# Nanobody mutations against a PIN domain-containing protein

Target, a PIN domain-containing protein from Methanobacteriaceae: MIFIDSSFLISLLTENEKRNQHSVELSKNITEHRVINNLVLSETLNGIRRYNKRVDLNTIYELITQIFDIDYLGQEDYSEAVNRYNYYNGAINYSDCLILKNMEDRNINKILSYDTDFDKVKGIRRVY

Starting nanobody: EVQLVESGGGLVQAGGSLRLSCVASGISSLSLVMAWYRQPPGNERDWVATITVFITRYADSVKGRFTVSRDNAKNTLYLQMNSLEPEDTATYYCWDVLRGIWGQGTLVTVSS

Predicted starting complex, target first:
């Protein structure tokens, strides 16, 4: 399994984003089961709209739900992620701490991401 | 400017086949998300098929009969239509989903 963050998805789904071509080439090699969470979903839709006001978000949303397994995080996940946020002392933002907790629960150690902050985390392999 | 031009429409008898093409000009490549829609006479546009880098999707009414594909070297999107029925009569449009660009359309008429 591989976790995918919003930095990669926004690049993949936005034609004029600077890393679009790189993300397209990388995606051709992804054969593993693909996981995101509800925060990644929200950030991705906001990011795509910011780049392109004319995009049909209903179509993109439906495609995302068919391509990715989406974890909807609960209150317990938010509570537990605060400890990670404190441990990194703000060097990794809170929504990324939620990703780390999500990945741990799934036993996922690979993340497809352009965010170098994940390089600060032991046991996580960032794919880019 | 960027344009999508459909071709391959025409008159065909029920049970027949057609292959539609959509050629993009003014760009180096089709977007990752391309779609086919159709507009029956006097009706709204209906979704037919979508092709992405990960998956291909079809409307229930065309599953097993229609196949969408793309040739990136030719900047061309295809729709292979088999076992055509009179209810498939429509103007067919390609749509570049990520750029928000429609083609001009090609008419398909299926006679009984």
């Amino acid at each position: 399994m591989i976790f995918i963050d919003s930095s990669f998805l926004i690049s993949l789904l936005t034609e004029n984003e600077k890393r679009n071509q790189h993300s397209v080439e990388l995606s051709k090699n992804i054969t593993e089961h693909r996981v995101i969470n509800n925060l990644v979903l929200s950030e991705t839709l906001n990011g795509i709209r910011r780049y392109n006001k004319r995009v049909d978000l209903n179509t993109i949303y439906e495609l995302i739900t068919q391509i990715f397994d989406i974890d909807y995080l609960g209150q317990e996940d938010y509570s537990e992620a605060v400890n990670r946020y404190n441990y990194y002392n703000g060097a990794i933002n809170y929504s990324d701490c939620l990703i780390l907790k999500n990945m741990e629960d799934r036993n996922i150690n690979k993340i497809l991401s352009y965010d170098t902050d994940f390089d600060k985390v032991k046991g996580i392999r960032r794919v880019y | 400017e960027v344009q999508l031009v459909e071709s391959g429409g025409g008159l065909v008898q029920a049970g027949g086949s057609l292959r539609l093409s959509c050629v993009a000009s003014g760009i180096s490549s089709l977007s990752l998300v391309m779609a086919w829609y159709r507009q029956p006479p006097g009706n709204e546009r209906d979704w037919v098929a979508t092709i992405t880098v990960f998956i291909t999707r079809y409307a229930d009414s065309v599953k097993g009969r229609f196949t969408v594909s793309r040739d990136n070297a030719k900047n061309t999107l295809y729709l292979q239509m088999n076992s055509l029925e009179p209810e498939d009569t429509a103007t067919y449009y390609c749509w570049d989903v990520l750029r928000g660009i429609w083609g001009q359309g090609t008419l398909v008429t299926v006679s009984s």

All structures and outcomes here came from computational prediction, and real binding may differ.

## The CDR2 face and the CDR3 charge pair

The first step put arginine in place of the nanobody's Thr50 (numbered sequentially), which rested against target Leu63. Predicted binding was reduced. The complex could not be modelled with confidence, but a long, charged side chain probably suited this nonpolar spot poorly.

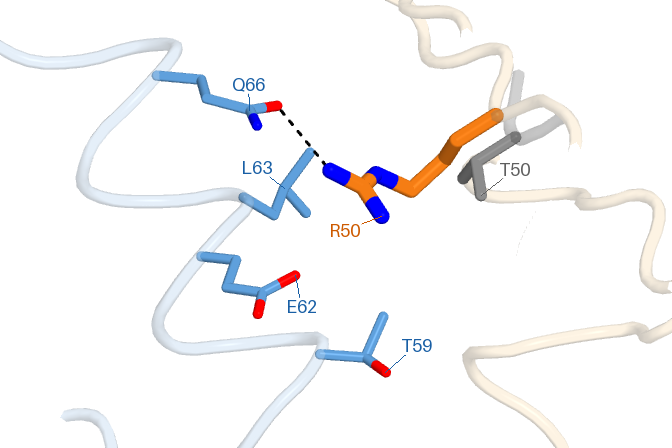
Arginine (orange) in place of Thr50 (gray), with target Thr59, Glu62, Leu63 and Gln66 (blue). Dashes in these pictures mark polar contacts in a single prediction; the text counts only contacts that most of the models share.

Tryptophan was tried in place of Arg99, which formed a salt bridge with target Glu15. Computed binding went down, and the starting sequence remained the working design. No reliable structure emerged, though loss of the charge pair was a plausible cause.

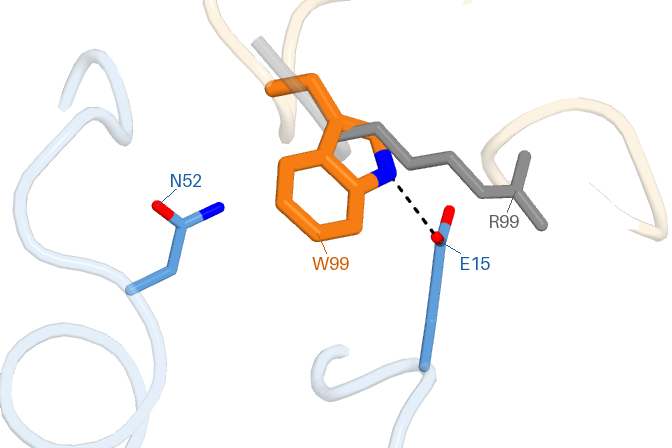
Tryptophan in place of Arg99, with target Glu15 and Asn52.

## The loops against the target's helices

Isoleucine went in place of both Leu32, which touched target Leu12 and Val24, and Leu98, which touched target Leu13 and Glu15 and made a backbone hydrogen bond to Asn52. Predicted binding was improved, and both mutations entered the working design. Each kept the same partners, so the contacts did not explain the gain or show which mutation mattered.

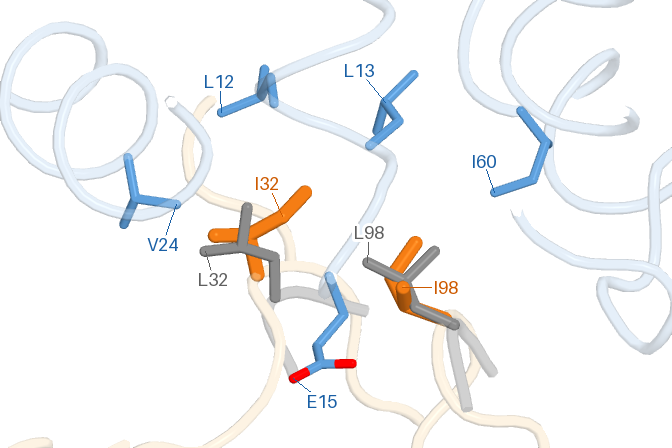
Isoleucines in place of Leu32 and Leu98, with target Leu12, Leu13, Glu15, Val24 and Ile60.

The next step combined tyrosine in place of Ile32, beside target Leu12 and Val24, with histidine in place of Arg57, which hydrogen-bonded to target Gln66. The pair reduced predicted binding. Tyr32 exchanged target Val24 for Leu13, His57 touched Gln66 without the hydrogen bond, and binder Val53 lost target Ser27. Either mutation could have been responsible.

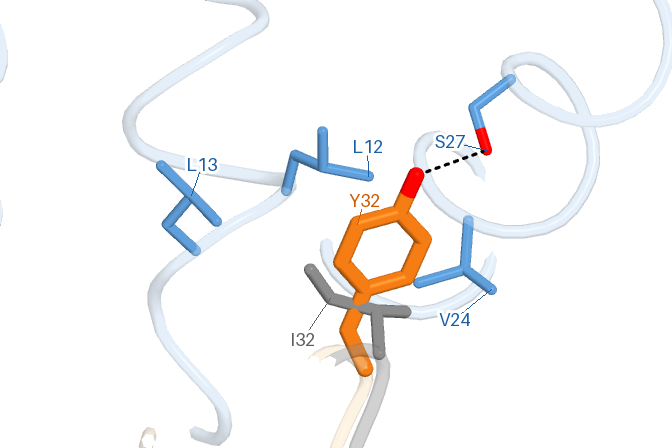
Tyrosine in place of Ile32, with target Leu12, Leu13, Val24 and Ser27.

Valine in place of Phe54 came with serine in place of Arg57. The phenylalanine had sat among target Leu12, Ser27, Ile30, Arg34 and Ile67, and the arginine against Gln66. Computed binding went down sharply. The nanobody's placement became uncertain, perhaps because the shorter side chains left a pocket underfilled and gave up a hydrogen bond.

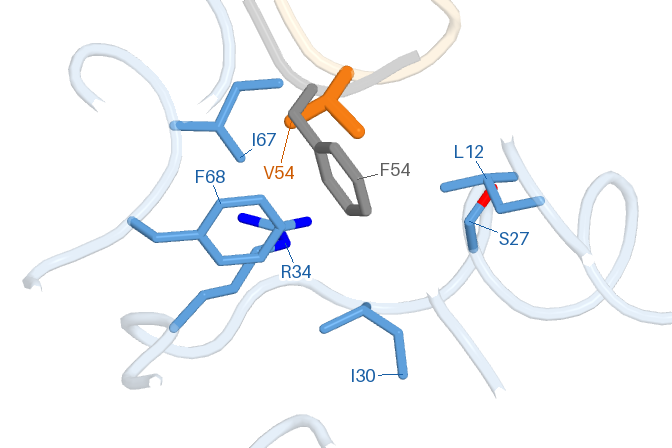
Valine in place of Phe54, with target Leu12, Ser27, Ile30, Arg34, Ile67 and Phe68.

Serine went in place of Thr52, which lay against target Leu63. Predicted binding was greatly improved, and the mutation was kept. Ser52 only grazed target Leu63 and Ile67, but binder Ile55 now reached Leu63, while binder Trp95 and the Val97 backbone formed hydrogen bonds to target Asp56. Binder Val53 and Ile98 lost target Lys28 and Leu13, respectively. Removing a methyl group may have let the nanobody settle differently, with benefits as far away as CDR3.

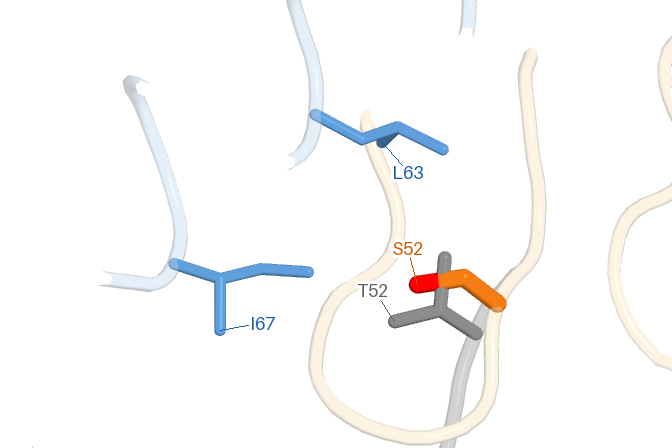
Serine in place of Thr52, with target Leu63 and Ile67.

With phenylalanine in place of Ile32, still in contact with target Leu12 and Val24, computed binding went down. Like tyrosine, the ring met target Leu12 and Leu13 and left Val24. Some contacts formed elsewhere, but binder Val53 lost target Ser27, and binder Ile98 lost target Glu15 and its hydrogen bond to Asn52. An aromatic ring here seemed bulky enough to disturb the neighbouring loops.

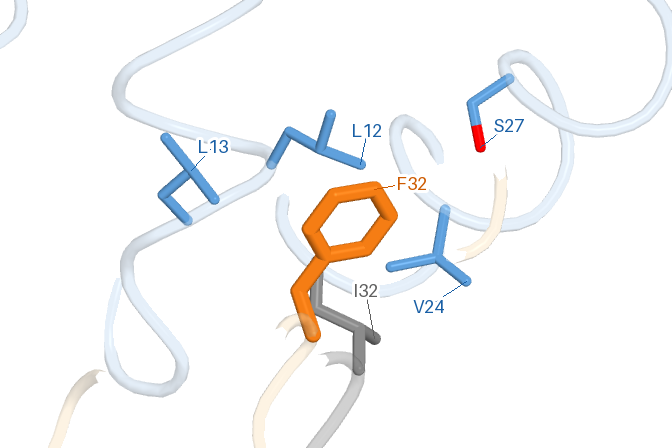
Phenylalanine in place of Ile32, with target Leu12, Leu13, Val24 and Ser27.

## Around target Gln66 and Glu15

Leucine was put in place of Arg57, which by now formed a salt bridge with target Glu62 and leaned on Gln66. Computed binding went up, and Leu57 joined the working design. It touched target Leu63 and Gln66, and binder Ser52 also closed onto Leu63. Covering this hydrophobic patch was apparently worth more than the salt bridge.

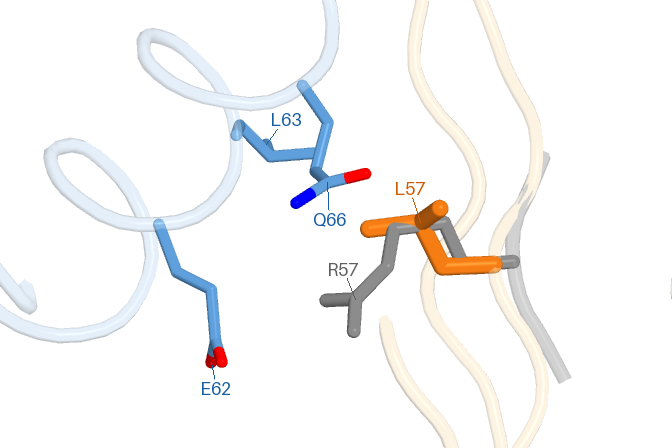
Leucine in place of Arg57, with target Glu62, Leu63 and Gln66.

Leucine then went in place of both Ser31, which just brushed target Glu15, and Ile98, which touched Glu15 and bonded through its backbone to target Asn52. Predicted binding was reduced. Leu31 found no consistent partner, while Leu98 shifted to target Leu13, Ile60 and the Val55 backbone. Binder Ile32 lost target Leu12 and Val24, and binder Val53 lost Ser27, suggesting that the rearrangement cost more than it gained.

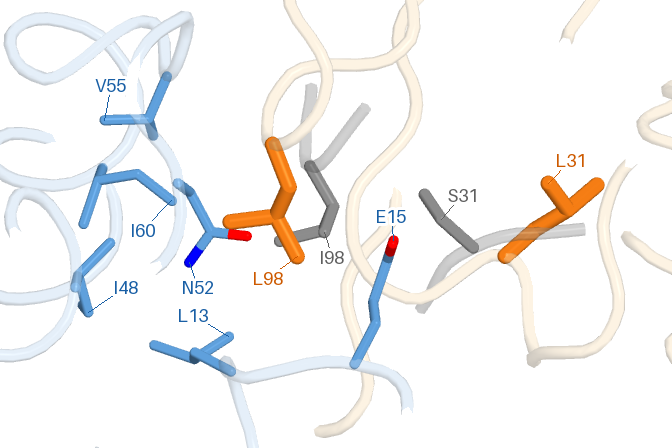
Leucines in place of Ser31 and Ile98, with target Leu13, Glu15, Asn52, Val55 and Ile60.

Isoleucine in place of Leu57, the neighbour of target Leu63 and Gln66, left predicted binding essentially unchanged, and leucine stayed. Isoleucine met the same residues, so nonpolar character probably mattered more here than the branching pattern.

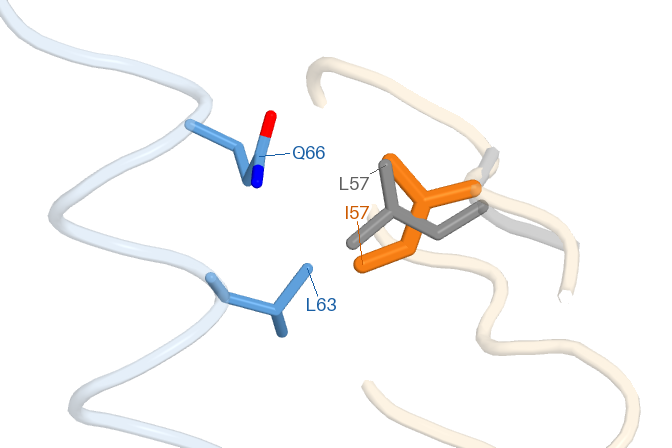
Isoleucine in place of Leu57, with target Leu63 and Gln66.

Threonine in place of Ile98 was paired with asparagine in place of Arg99. Both old residues touched target Glu15, the arginine through a salt bridge, and their backbones bonded to target Asn52 and Arg54, respectively. Computed binding went down. Thr98 hydrogen-bonded to Glu15, but Asn99 only skimmed Asn52 and Arg54. The new neutral bond likely could not make up for the salt bridge and backbone bonds.

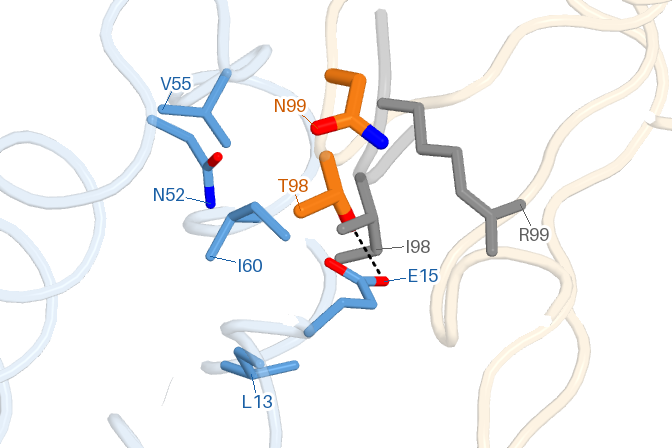
Threonine in place of Ile98 and asparagine in place of Arg99, with target Leu13, Glu15 and Asn52.

## CDR3 along the target's Asn52 to Asp56 loop

This step put leucine in place of Ile32, against target Leu12 and Val24, and serine in place of Gly100, whose backbone bonded to target Arg54. Predicted binding was greatly reduced. Leu32 kept the same partners, Ser100 touched Arg54 and bonded to its backbone, and binder Ser31 gained a hydrogen bond to target Glu15, so the contacts did not explain the drop. Glycine may allow a backbone shape that serine strains, although that mutation was not tested alone.

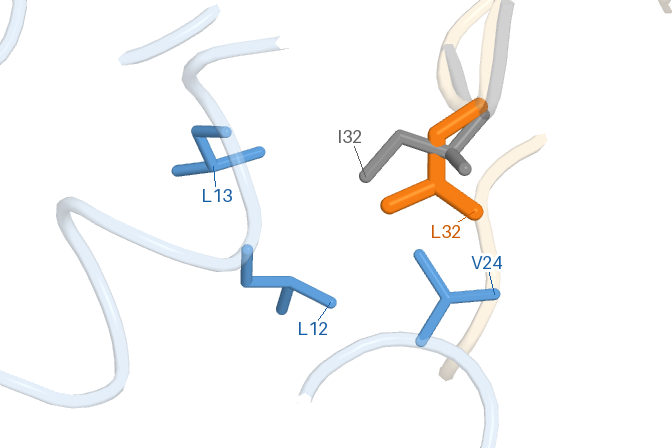
Leucine in place of Ile32, with target Leu12, Leu13 and Val24.

Arginine was tried in place of Val97, which nestled against target Thr59 and Ile60 and shared a backbone hydrogen bond with Asp56. Computed binding went down steeply. No dependable arrangement was predicted; a long, charged residue presumably could not fit the valine's space.

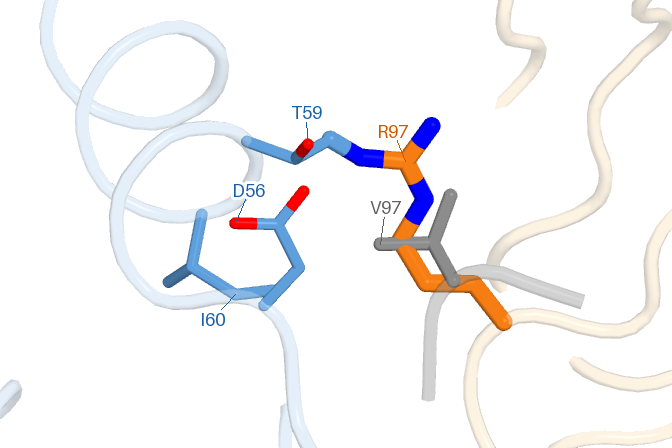
Arginine in place of Val97, with target Asp56, Thr59 and Ile60.

Leucine in place of the same Val97, beside target Asp56, Thr59 and Ile60, also greatly reduced predicted binding. Leu97 retained only Thr59, and binder Thr50, Ser52 and Ile55 all came away from target Leu63. Even one extra carbon appeared to wedge the surfaces apart, pointing to size as the limit here.

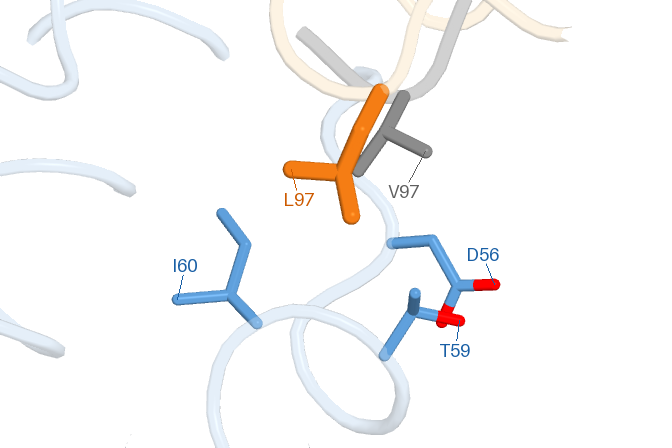
Leucine in place of Val97, with target Asp56, Thr59 and Ile60.

Next came tyrosine in place of Ile98, which contacted target Glu15 and Asn52, and glutamine in place of Gly100, which bonded to target Arg54. Computed binding went down by a wide margin. Both larger residues made extensive contacts, including hydrogen bonds to the target's backbone, but binder Ile32 left target Leu12 and Val24 for Leu13, and binder Val53 lost Ser27. Added bulk in CDR3 probably displaced the other loops.

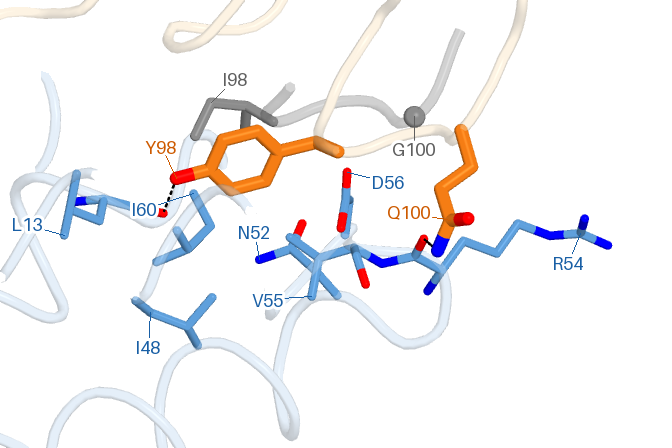
Tyrosine in place of Ile98 and glutamine in place of Gly100, with target Leu13, Asn52, Arg54, Val55, Asp56 and Ile60.

## The hydrophobic surface and the CDR3 edge

Leucine went in place of Val33, which touched target Leu63, along with methionine in place of Phe54, which lay among target Ser27, Ile30, Arg34 and Ile67. Together they strongly reduced predicted binding. Leu33 added target Leu13 and Ile60, but Met54 lost Ile30 and Arg34, and binder Ser52 and Arg99 lost close contact with target Leu63 and Glu15, respectively. Crowding at position 33, loss of the broad ring, or both may have been the cause.

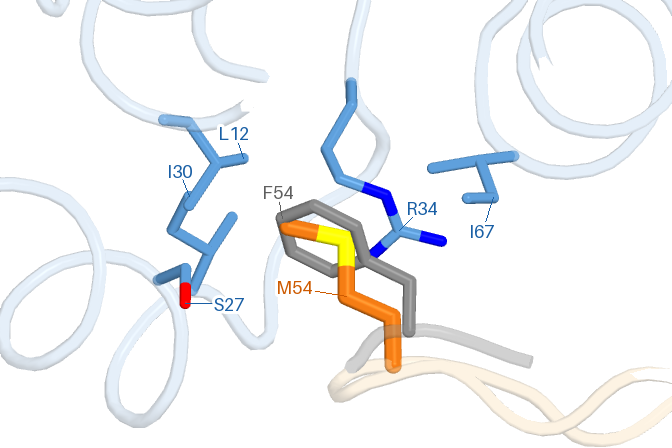
Methionine in place of Phe54, with target Leu12, Ser27, Ile30, Arg34 and Ile67.

Threonine was put in place of Ile101, which made only glancing contact with target Arg54. Predicted binding was about the same, and isoleucine was retained. Threonine was equally peripheral, suggesting that this side chain contributed little.

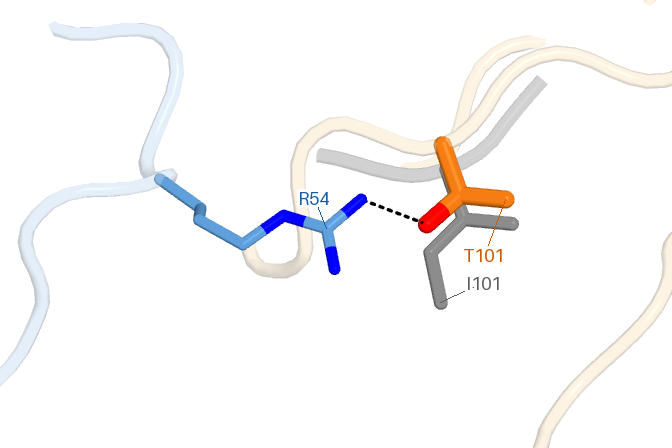
Threonine in place of Ile101, with target Arg54.

## The whole interface

The best design carried isoleucine in place of Leu32 and Leu98, serine in place of Thr52 and leucine in place of Arg57. Its predicted binding was greatly improved over the start, and its interface was modelled with confidence.

Final nanobody: EVQLVESGGGLVQAGGSLRLSCVASGISSLSIVMAWYRQPPGNERDWVATISVFITLYADSVKGRFTVSRDNAKNTLYLQMNSLEPEDTATYYCWDVIRGIWGQGTLVTVSS

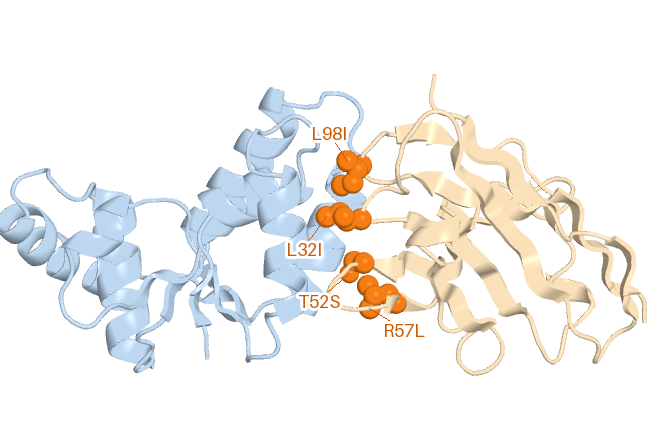
The final complex, with the target in pale blue, the nanobody in pale orange and the mutated side chains as orange spheres.

The predictions favored a close, largely nonpolar cover over target Leu63 and its helix. On the binder this meant Val33, Thr50 and Ile55, a small serine at 52, and leucine or isoleucine at 57. They also favored keeping the Phe54 ring against target Ser27, Ile30, Arg34 and Ile67, and isoleucine at 32 against target Leu12 and Val24.

In CDR3, the preferred arrangement had Trp95 and a compact Val97 at target Asp56, with Ile98 and a positively charged Arg99 at target Glu15, followed by Gly100. The backbone of binder residues 97 to 100 hydrogen-bonded to the target's loop. The predictions argued against arginine at 50, aromatic rings at 32, larger residues at 97 and loss of the charge at 99. Replacing Phe54 or Gly100 also fared poorly, though these were tested only alongside other mutations. Extra local contacts generally did not help when they came at the expense of the fit of the other loops.